# Editing a helical minibinder against a Brevibacterium DUF664 protein

A tyrosine sits among the leucines, isoleucines and alanines of a largely helical surface on the target, a DUF664 domain-containing protein from Brevibacterium. Glutamates and arginines interrupt this otherwise mostly hydrophobic site. Every structure and binding outcome described here was computed rather than measured.

Target sequence: MSTLTLGGIIKHLSLVEYSWFLEDILGEDLPEPFATIDWRADPDWDFHSAADDSLQDLLDLHETACAAARRVLDGVDDLDQELVRRRHGHVHNVRWVLIHMIEEYARHAGHADLIRESIDGSVGD

Starting binder, 66 residues: MDLEEFWEKVKGFEEKLKDNPEKLNMSDLVDEYEEFARQATELIVEAAGDDGDDDDVEEIFRLLKS

Backbone model:
């Protein structure tokens, strides 16, 4: 699990917030640190680079990305509004993005917390 | 928050988004999403020292989604 770390997950979630909300819903380019990255050279740059960040830096980055998503959502009147950008030729809407983000967060949160409570026999209750 | 409580929030939020949204309060929805993202991130941070096996995690996650 050398490439799947807590910091990497948080940085990845920050990227995903910016990418779906700023890029795809609003049509804006990604902000730094993501704007200048050569994703062809390192498609897992978010996970790899997180090793250089403190946890607080990553939590601040995530909070900032979520604030950007909040601003985008504040401007949305209709969940069935289509995205400004299309990915992979499919037409998606804001409703789909929200469901997708819920599942993305659920996957990573369930990943971490469920193992602790369920597999190792710890008393979580 | 424990995982079972979190999964209830996931299911309730998805159902709200999938059902007839004719009278959704957008301000409440945005607040709910922001709170959801924060709570999920807190759960991830709480696992900070846990070195769980990827295969085990995927299996449990798969069971929860079935």
């Amino acid at each position: 699990m050398s490439t799947l770390t807590l910091g990497g997950i948080i940085k990845h979630l920050s990227l995903v917030e910016y990418s779906w909300f700023l890029e795809d819903i609003l049509g804006e380019d990604l902000p730094e640190p993501f704007a200048t990255i050569d994703w062809r050279a390192d498609p897992d740059w978010d996970f790899h680079s997180a090793a250089d960040d403190s946890l607080q830096d990553l939590l601040d980055l995530h909070e900032t990305a979520c604030a950007a998503a909040r601003r985008v959502l504040d401007g949305v009147d209709d969940l069935d509004q289509e995205l400004v950008r299309r990915r992979h030729g499919h037409v998606h809407n804001v409703r789909w993005v929200l469901i997708h983000m819920i599942e993305e967060y659920a996957r990573h949160a369930g990943h971490a917390d469920l193992i602790r409570e369920s597999i190792d026999g710890s008393v979580g209750d | 928050m424990d995982l079972e409580e979190f999964w209830e929030k996931v299911k309730g939020f998805e159902e709200k988004l999938k059902d007839n949204p004719e009278k959704l309060n957008m301000s409440d929805l945005v607040d709910e999403y922001e709170e959801f993202a924060r709570q999920a991130t807190e759960l991830i941070v709480e696992a900070a020292g846990d070195d769980g096996d990827d295969d085990d995690v995927e299996e449990i996650f798969r069971l929860l989604k079935s």

In the starting model, the binder's first helix lay along the target from Arg95 to Ala109. Its second helix covered that tyrosine, Tyr105, and reached from target Leu79 at one end to Leu6 at the other, while its third helix touched target Ile119. In each round, a script applied a set of edits to the running best. All edited residues belong to the binder.

## Round 1: aspartate in place of Glu34, asparagine in place of Asp53

These edits left predicted binding about the same. Although shorter than glutamate, Asp34 on the second helix kept the salt bridge to target Arg70, and loop position 53 had no lasting target contact in either form. The starting design remained the running best.

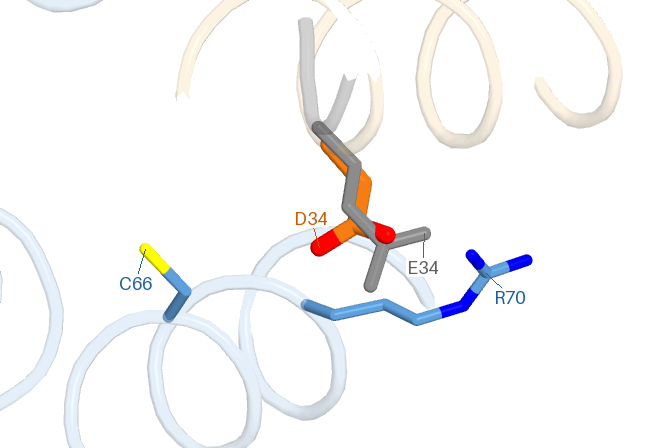
Aspartate (orange) in place of Glu34 (gray), with target Cys66 and Arg70 (blue). Only one of the repeated predictions is pictured each time, with dashes for its possible hydrogen bonds; the description keeps to bonds found in a majority of the models.

## Round 2: lysine in place of Pro21 and of Phe36

The two lysines were predicted to diminish binding sharply, and the variant could not be placed reliably on the target. Loop residue Pro21 had rested against target Arg95, and Phe36, on the second helix, against Ile102 and Tyr105. Putting a charge into that hydrophobic contact was probably costly, though losing the rigid proline may also have mattered. Neither edit was kept.

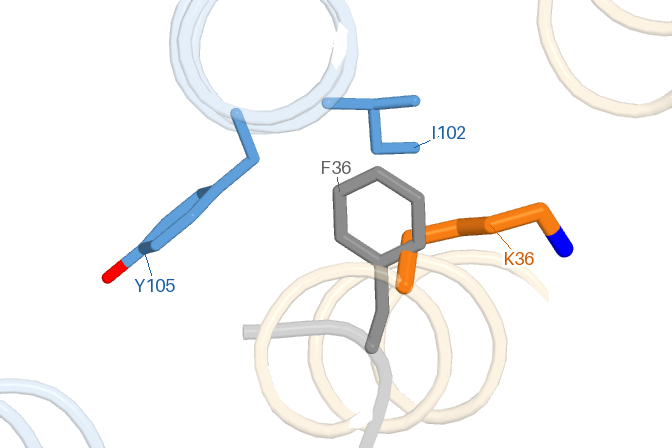
Lysine in place of Phe36, with target Ile102 and Tyr105.

## Round 3: tryptophan in place of Tyr33, isoleucine in place of Val57

This pair was predicted to diminish binding greatly and was discarded. Tyr33, on the second helix, had hydrogen-bonded to target Glu17 while nestling against Phe21, Leu98 and Met101, whereas Val57 on the third helix had no regular partner. No dependable complex emerged, plausibly because tryptophan is bulkier than tyrosine and lacks its hydroxyl.

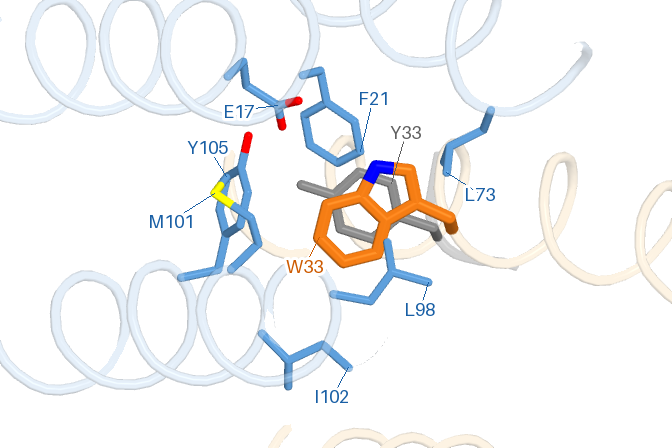
Tryptophan in place of Tyr33, with target residues including Glu17, Phe21, Leu98 and Met101.

## Round 4: glutamate in place of Asp56, valine in place of Phe61

Predicted binding was essentially unchanged, so the running best stood. Neither third-helix position had engaged the target consistently. Afterwards Glu56 still did not, and Val61 only grazed target Thr5.

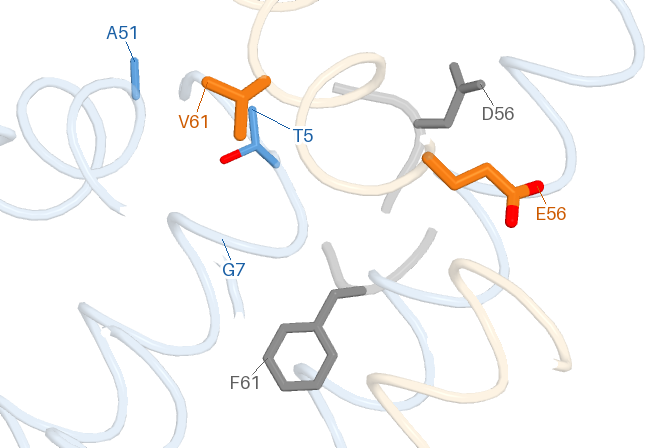
Valine in place of Phe61 and glutamate in place of Asp56, with target Thr5, Gly7 and Ala51 and the old binder overlaid on the new pose.

## Round 5: glutamine in place of Asp56, isoleucine in place of Leu64

These third-helix edits were predicted neither to boost nor to diminish binding. The binder shifted, and two previously unengaged positions reached the target: Gln56 settled against Ile119, and Ile64 brushed Leu4 and Ile115. The added contacts brought no evident benefit, and the edits were dropped.

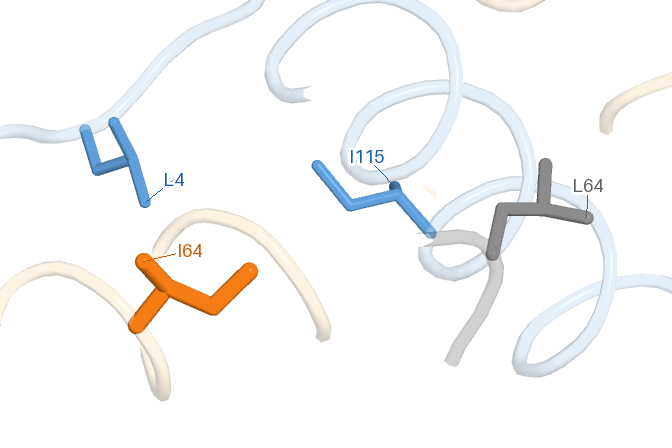
Isoleucine in place of Leu64, with target Leu4 and Ile115 and the old binder overlaid on the new pose.

## Round 6: glutamine in place of Met26, glutamate in place of Val30, lysine in place of Leu43

Together, these second-helix edits were predicted to diminish binding severely, leaving the binder's position uncertain. Met26 had lain against target Val76 and Leu79, and Val30 against Arg70 and Leu73, while Leu43 had no stable target contact. Polar replacements probably suited this largely nonpolar patch poorly, and may also have disturbed the binder's own fold. None was retained.

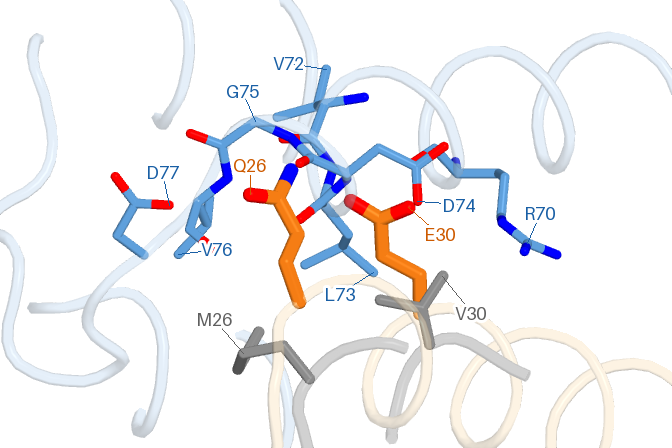
Glutamine in place of Met26 and glutamate in place of Val30, overlaid on the earlier pose near target Arg70, Leu73 and Val76.

## Round 7: glutamate in place of Asp2, threonine in place of Phe6, histidine in place of Leu29

The combination was predicted to diminish binding steeply and was set aside. Phe6 on the first helix had covered target Ala106 and Ala109, Leu29 on the second had met Leu79, and Asp2 had no steady partner. The variant gave no trustworthy complex. Alanines leave room for a large ring to lie against a helix, so threonine may have been too small, but the more polar histidine could share the blame.

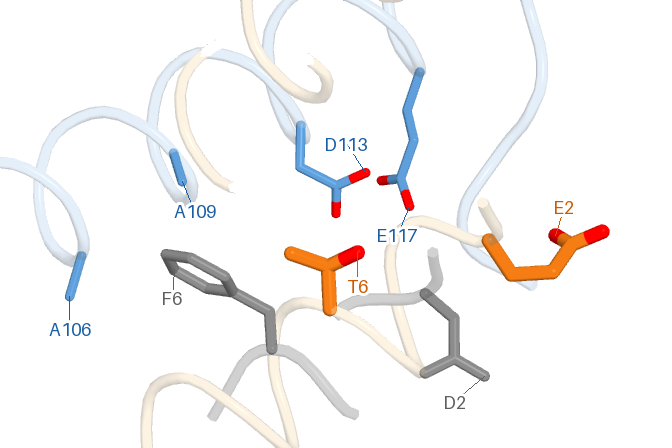
Threonine in place of Phe6 and glutamate in place of Asp2, with target Ala106, Ala109, Asp113 and Glu117.

## Round 8: arginine in place of Lys18, methionine in place of Ala47

This pair was predicted to boost binding, and the variant became the running best. On the first helix, Arg18 kept lysine's contact with target Ile99 and added a salt bridge to Glu103. On the second, Ala47 had reached only target Ala112, whereas the long, flexible Met47 spread across Ala109, Ala112, Asp113 and Arg116. The binder also shifted, and its Phe6 met target Tyr105. The charge pairing, the wider coverage or both could explain the gain.

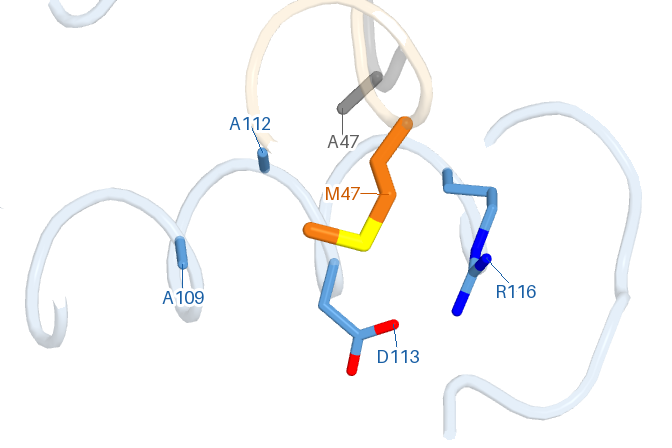
Methionine in place of Ala47, with target Ala109, Ala112, Asp113 and Arg116.

## Round 9: serine in place of Tyr33, histidine in place of Gly49

These edits were predicted to diminish binding drastically, with no reliable placement of the binder, and were rejected. Serine retains a hydroxyl but is probably too short to reach target Glu17 or fill the space beside Phe21, Leu98 and Met101. Gly49 had only skimmed target Leu6, although its loop may have needed glycine's flexibility.

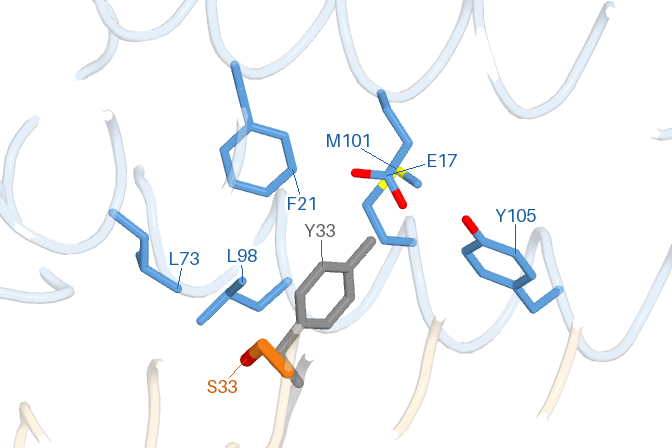
Serine in place of Tyr33, with target residues including Glu17, Phe21, Leu98 and Met101.

## Round 10: isoleucine in place of Leu17, lysine in place of Arg18, glutamine in place of Glu34

Predicted binding held about level, and the running best stayed. Like leucine, Ile17 on the first helix touched target Leu98 and Ile99 and made a backbone hydrogen bond to Arg95. Lys18 lost the salt bridge to target Glu103. Gln34 stayed against target Arg70 but traded that salt bridge for a hydrogen bond to the backbone of Cys66. Neither bridge seemed essential, which hinted, without proving it, that Met47 had mattered more in round 8.

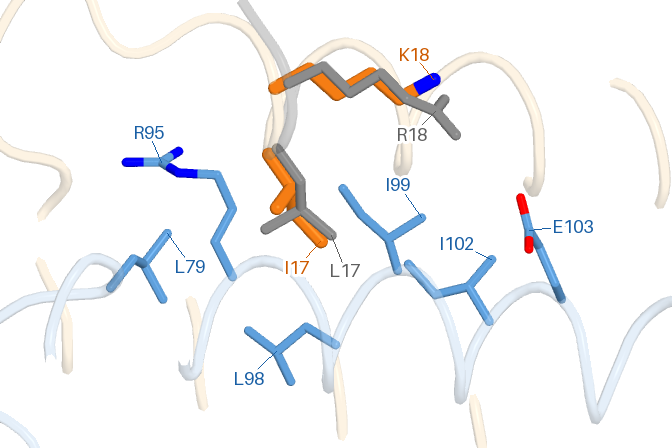
Isoleucine in place of Leu17 and lysine in place of Arg18, with target residues including Arg95, Leu98, Ile99 and Glu103.

## Round 11: lysine in place of Glu4, leucine in place of Phe36

The pair was predicted to diminish binding and was not carried forward. Position 4 on the first helix remained unengaged. Leu36 held on to target Ile102 but lost Tyr105, and binder Phe6 slipped away from Tyr105 and Ala109. Hydrophobicity alone may therefore be insufficient at position 36, where a ring could reach the target's tyrosine.

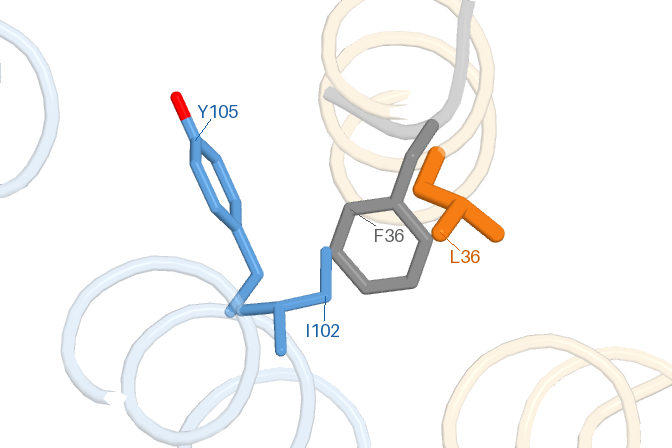
Leucine in place of Phe36, with target Ile102 and Tyr105.

## Round 12: phenylalanine in place of Ala40, valine in place of Met47 and of Ile60

This set was predicted to diminish binding greatly and was discarded. Ala40 on the second helix had touched only target Tyr105, while Phe40 also reached Ile9, Leu13, His108 and Ala109. However, the binder moved, and its Val10 and Glu14 left target Ile102. Val47 met target Leu6 and Arg116 without methionine's other partners, and Val60 on the third helix nearly lost Ile119. The large ring may have wedged the binder out of position, though the two shortened side chains could also be responsible.

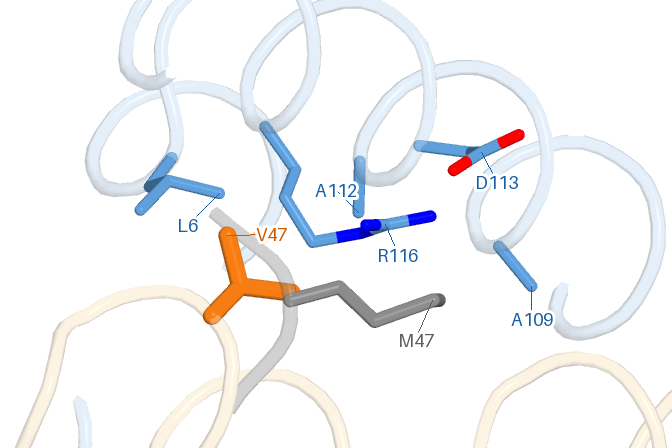
Valine in place of Met47, with target Leu6, Ala109, Ala112, Asp113 and Arg116.

## Round 13: tyrosine in place of Leu3, serine in place of Ala40 and of Asp51

Predicted binding diminished, so these edits were dropped. On the first helix, Tyr3 leaned on target Ala109 where leucine had met Asp113, and binder Met47 lost Ala109, suggesting competition for the same spot. Ser40 still touched target Tyr105, perhaps at the cost of burying a hydroxyl. Loop position 51 had no persistent contact before or after.

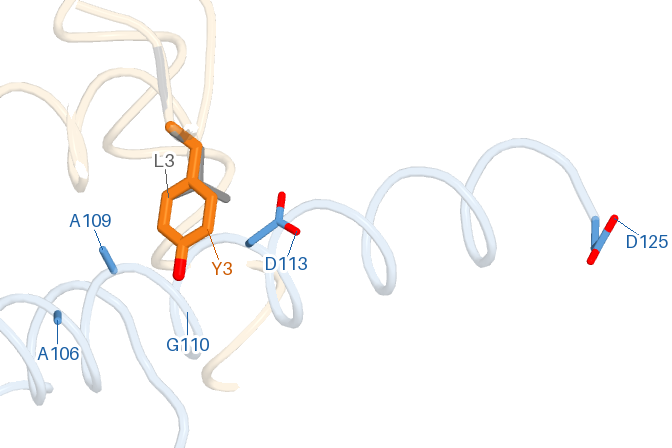
Tyrosine in place of Leu3, with target residues including Ala106, Ala109 and Asp113.

## Round 14: phenylalanine in place of Trp7, proline in place of Leu17, asparagine in place of Pro21

The three edits were predicted to diminish binding sharply, and none survived. Phe7 on the first helix kept target Gly110 but lost Ala106. Pro17 gave up the hydrogen bond to target Arg95 along with the contacts at Leu98 and Ile99, and Asn21 lost a faint touch on Arg95. The binder shifted, drawing its Val10 and Glu14 off target Ile102. Proline tends to disrupt helices, making it a likely cause, although it was not tested alone.

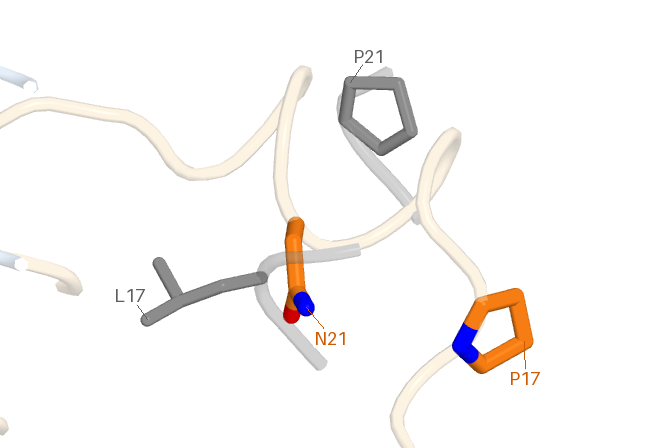
Proline in place of Leu17 and asparagine in place of Pro21, with the old binder overlaid on the new pose and no target residue near enough to draw.

## Round 15: leucine in place of Met26, valine in place of Leu29, isoleucine in place of Ala48

These second-helix edits were predicted to boost binding, and all entered the running best. Leu26 retained target Val76 and Leu79 and added Asp77, while Val29 loosened its contact with Leu79 and just brushed Leu98. Ile48 met the same target residues as alanine had, Leu6, Ala112 and Ile115, but may have filled the hydrophobic space between them more fully. No single edit could be credited.

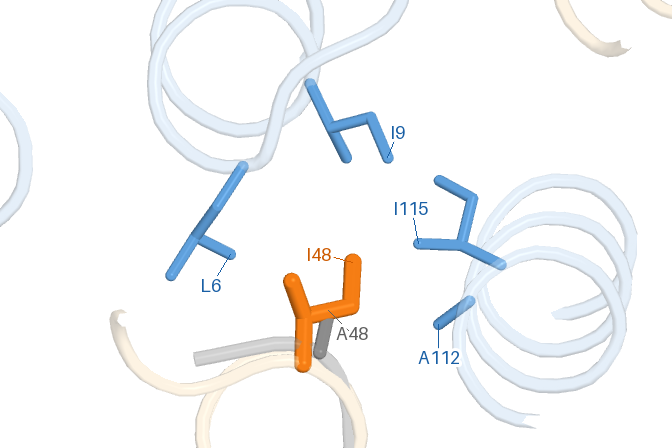
Isoleucine in place of Ala48, with target Leu6, Ile9, Ala112 and Ile115.

## Round 16: valine in place of Glu14, leucine in place of Thr41, glutamine in place of Leu63

No appreciable change in binding was predicted, and the running best stood. Val14 on the first helix kept target Ile99 and Ile102 while removing a negative charge beside Glu103. Leu41 on the second helix kept target His62 and added Ile10, and position 63 on the third stayed unengaged. The contacts did not explain why such apparently favorable changes brought no gain.

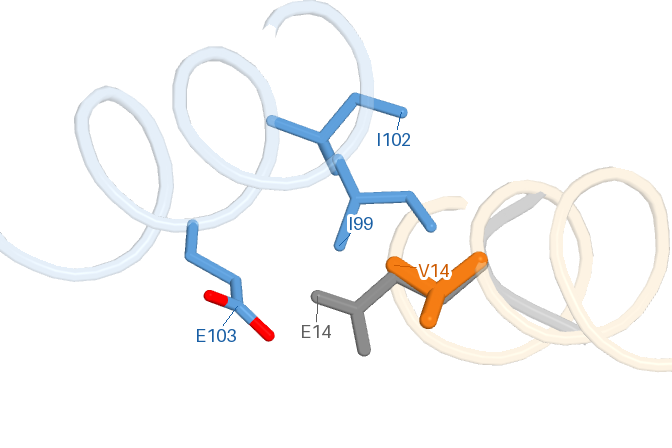
Valine in place of Glu14, with target Ile99, Ile102 and Glu103.

## Round 17: isoleucine in place of Leu3, valine in place of Glu14, lysine in place of Glu15

These first-helix edits left predicted binding much as it was and were not adopted. Position 3 moved from target Asp113 to Ala109, and position 15 had no steady partner in either form. Val14 again removed the like-charge pairing with target Glu103 without benefit, suggesting that the repulsion had cost little.

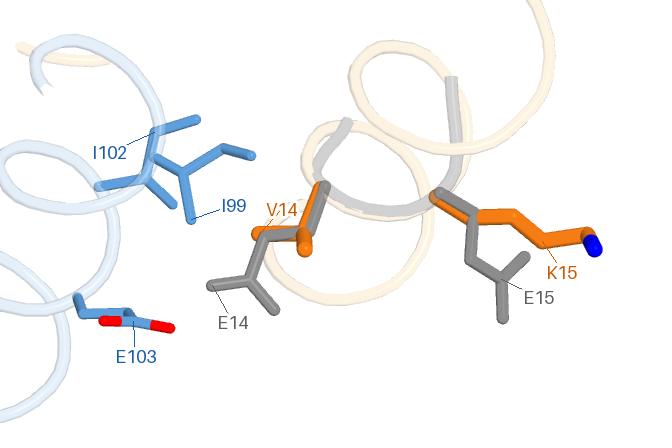
Valine in place of Glu14 and lysine in place of Glu15, with target Ile99, Ile102 and Glu103.

## Round 18: isoleucine in place of Phe36, leucine in place of Thr41

This pair was predicted to diminish binding and was rejected. Ile36 retained target Ile102 but lost Tyr105, as leucine had in round 11. Leu41 reached target Ile10 and Leu59 as well as His62. Because Leu41 had been tolerated in round 16, the missing aromatic ring was the likelier cause.

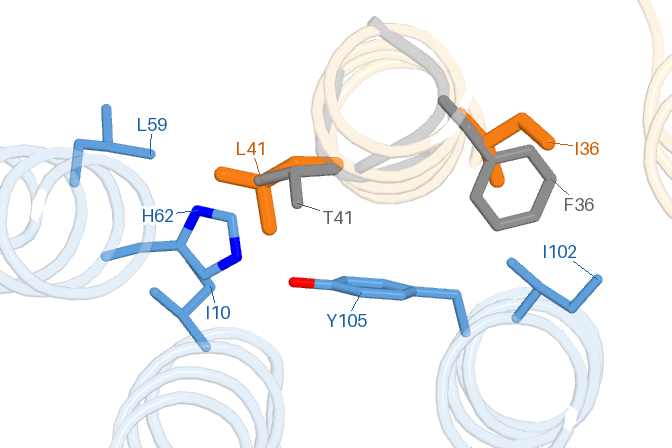
Leucine in place of Thr41 and isoleucine in place of Phe36, with target Ile10, Leu59, His62, Ile102 and Tyr105.

## Round 19: methionine in place of Arg18, arginine in place of Ala37, glutamate in place of Lys65

Taken together, the edits were predicted to diminish binding, and none was kept. Met18 stayed on target Ile99 without the salt bridge to Glu103. Near the binder's end, Glu65 lost lysine's bridge to target Asp44 and only grazed Met1 and Ser2. Arg37 on the second helix kept alanine's contact with target Tyr105, formed a salt bridge to Glu17 and hydrogen-bonded to the Cys66 backbone. Binder Tyr33, however, no longer packed against Glu17. Crowding around Tyr33 or the lost bridges may have outweighed the new interactions.

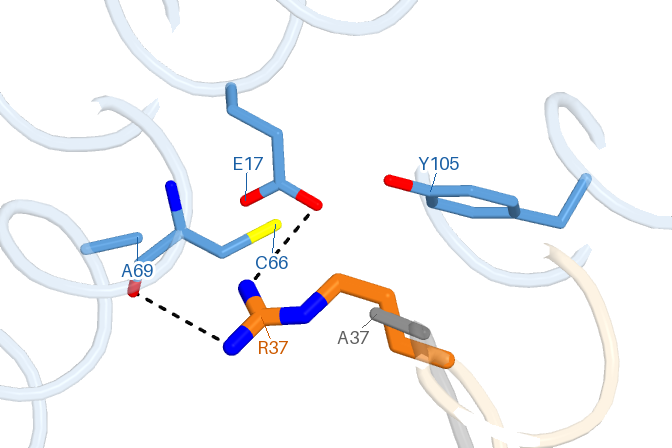
Arginine in place of Ala37, with target Glu17, Cys66, Ala69 and Tyr105.

## The final design

The best design overall came from round 15. It carried arginine in place of Lys18, leucine in place of Met26, valine in place of Leu29, methionine in place of Ala47 and isoleucine in place of Ala48. Together these edits were predicted to boost binding greatly over the start, and the interface was modelled with confidence.

Final sequence: MDLEEFWEKVKGFEEKLRDNPEKLNLSDVVDEYEEFARQATELIVEMIGDDGDDDDVEEIFRLLKS

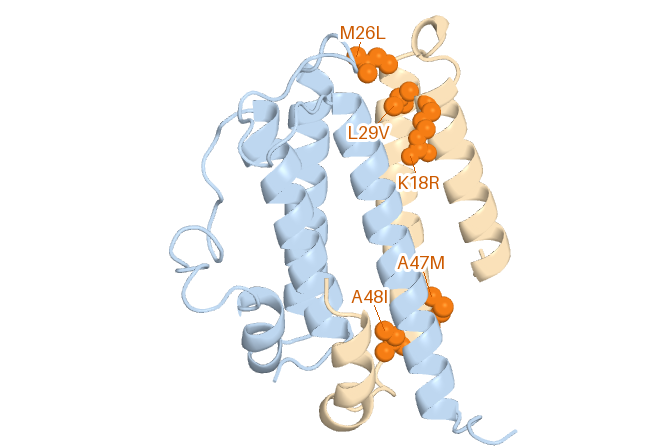
The final complex, with the target pale blue, the binder pale orange and side chains that differ from the start as orange spheres.

## What this target wants from a binder

Because edits always came in groups, preferences at single positions are inferences. The predictions favored an aromatic center on the binder: Tyr33 pairing with target Glu17 beside Phe21, Leu98 and Met101, and Phe36 spanning target Ile102 and Tyr105. Next to these, they favored small alanines at binder positions 37 and 40. Along the first helix, the better designs kept Phe6, Trp7 and Val10 around target Ala106, and leucine or isoleucine at position 17.

At both ends of the second helix, the predictions favored nonpolar side chains: Leu26, Val29 and Val30 toward target Leu73, Val76 and Leu79, and Met47 and Ile48 around target Ala112. Binder positions 14, 34 and 41 and several third-helix sites tolerated the alternatives tried.

The changes to avoid, judging by the variants predicted to bind less well, were resizing Tyr33, removing the ring of Phe36, enlarging Ala37 or Ala40, putting proline into the first helix, and making the hydrophobic contacts at positions 6, 26, 29 and 30 polar. Extra contacts or a new salt bridge did not improve predicted binding when the central packing suffered.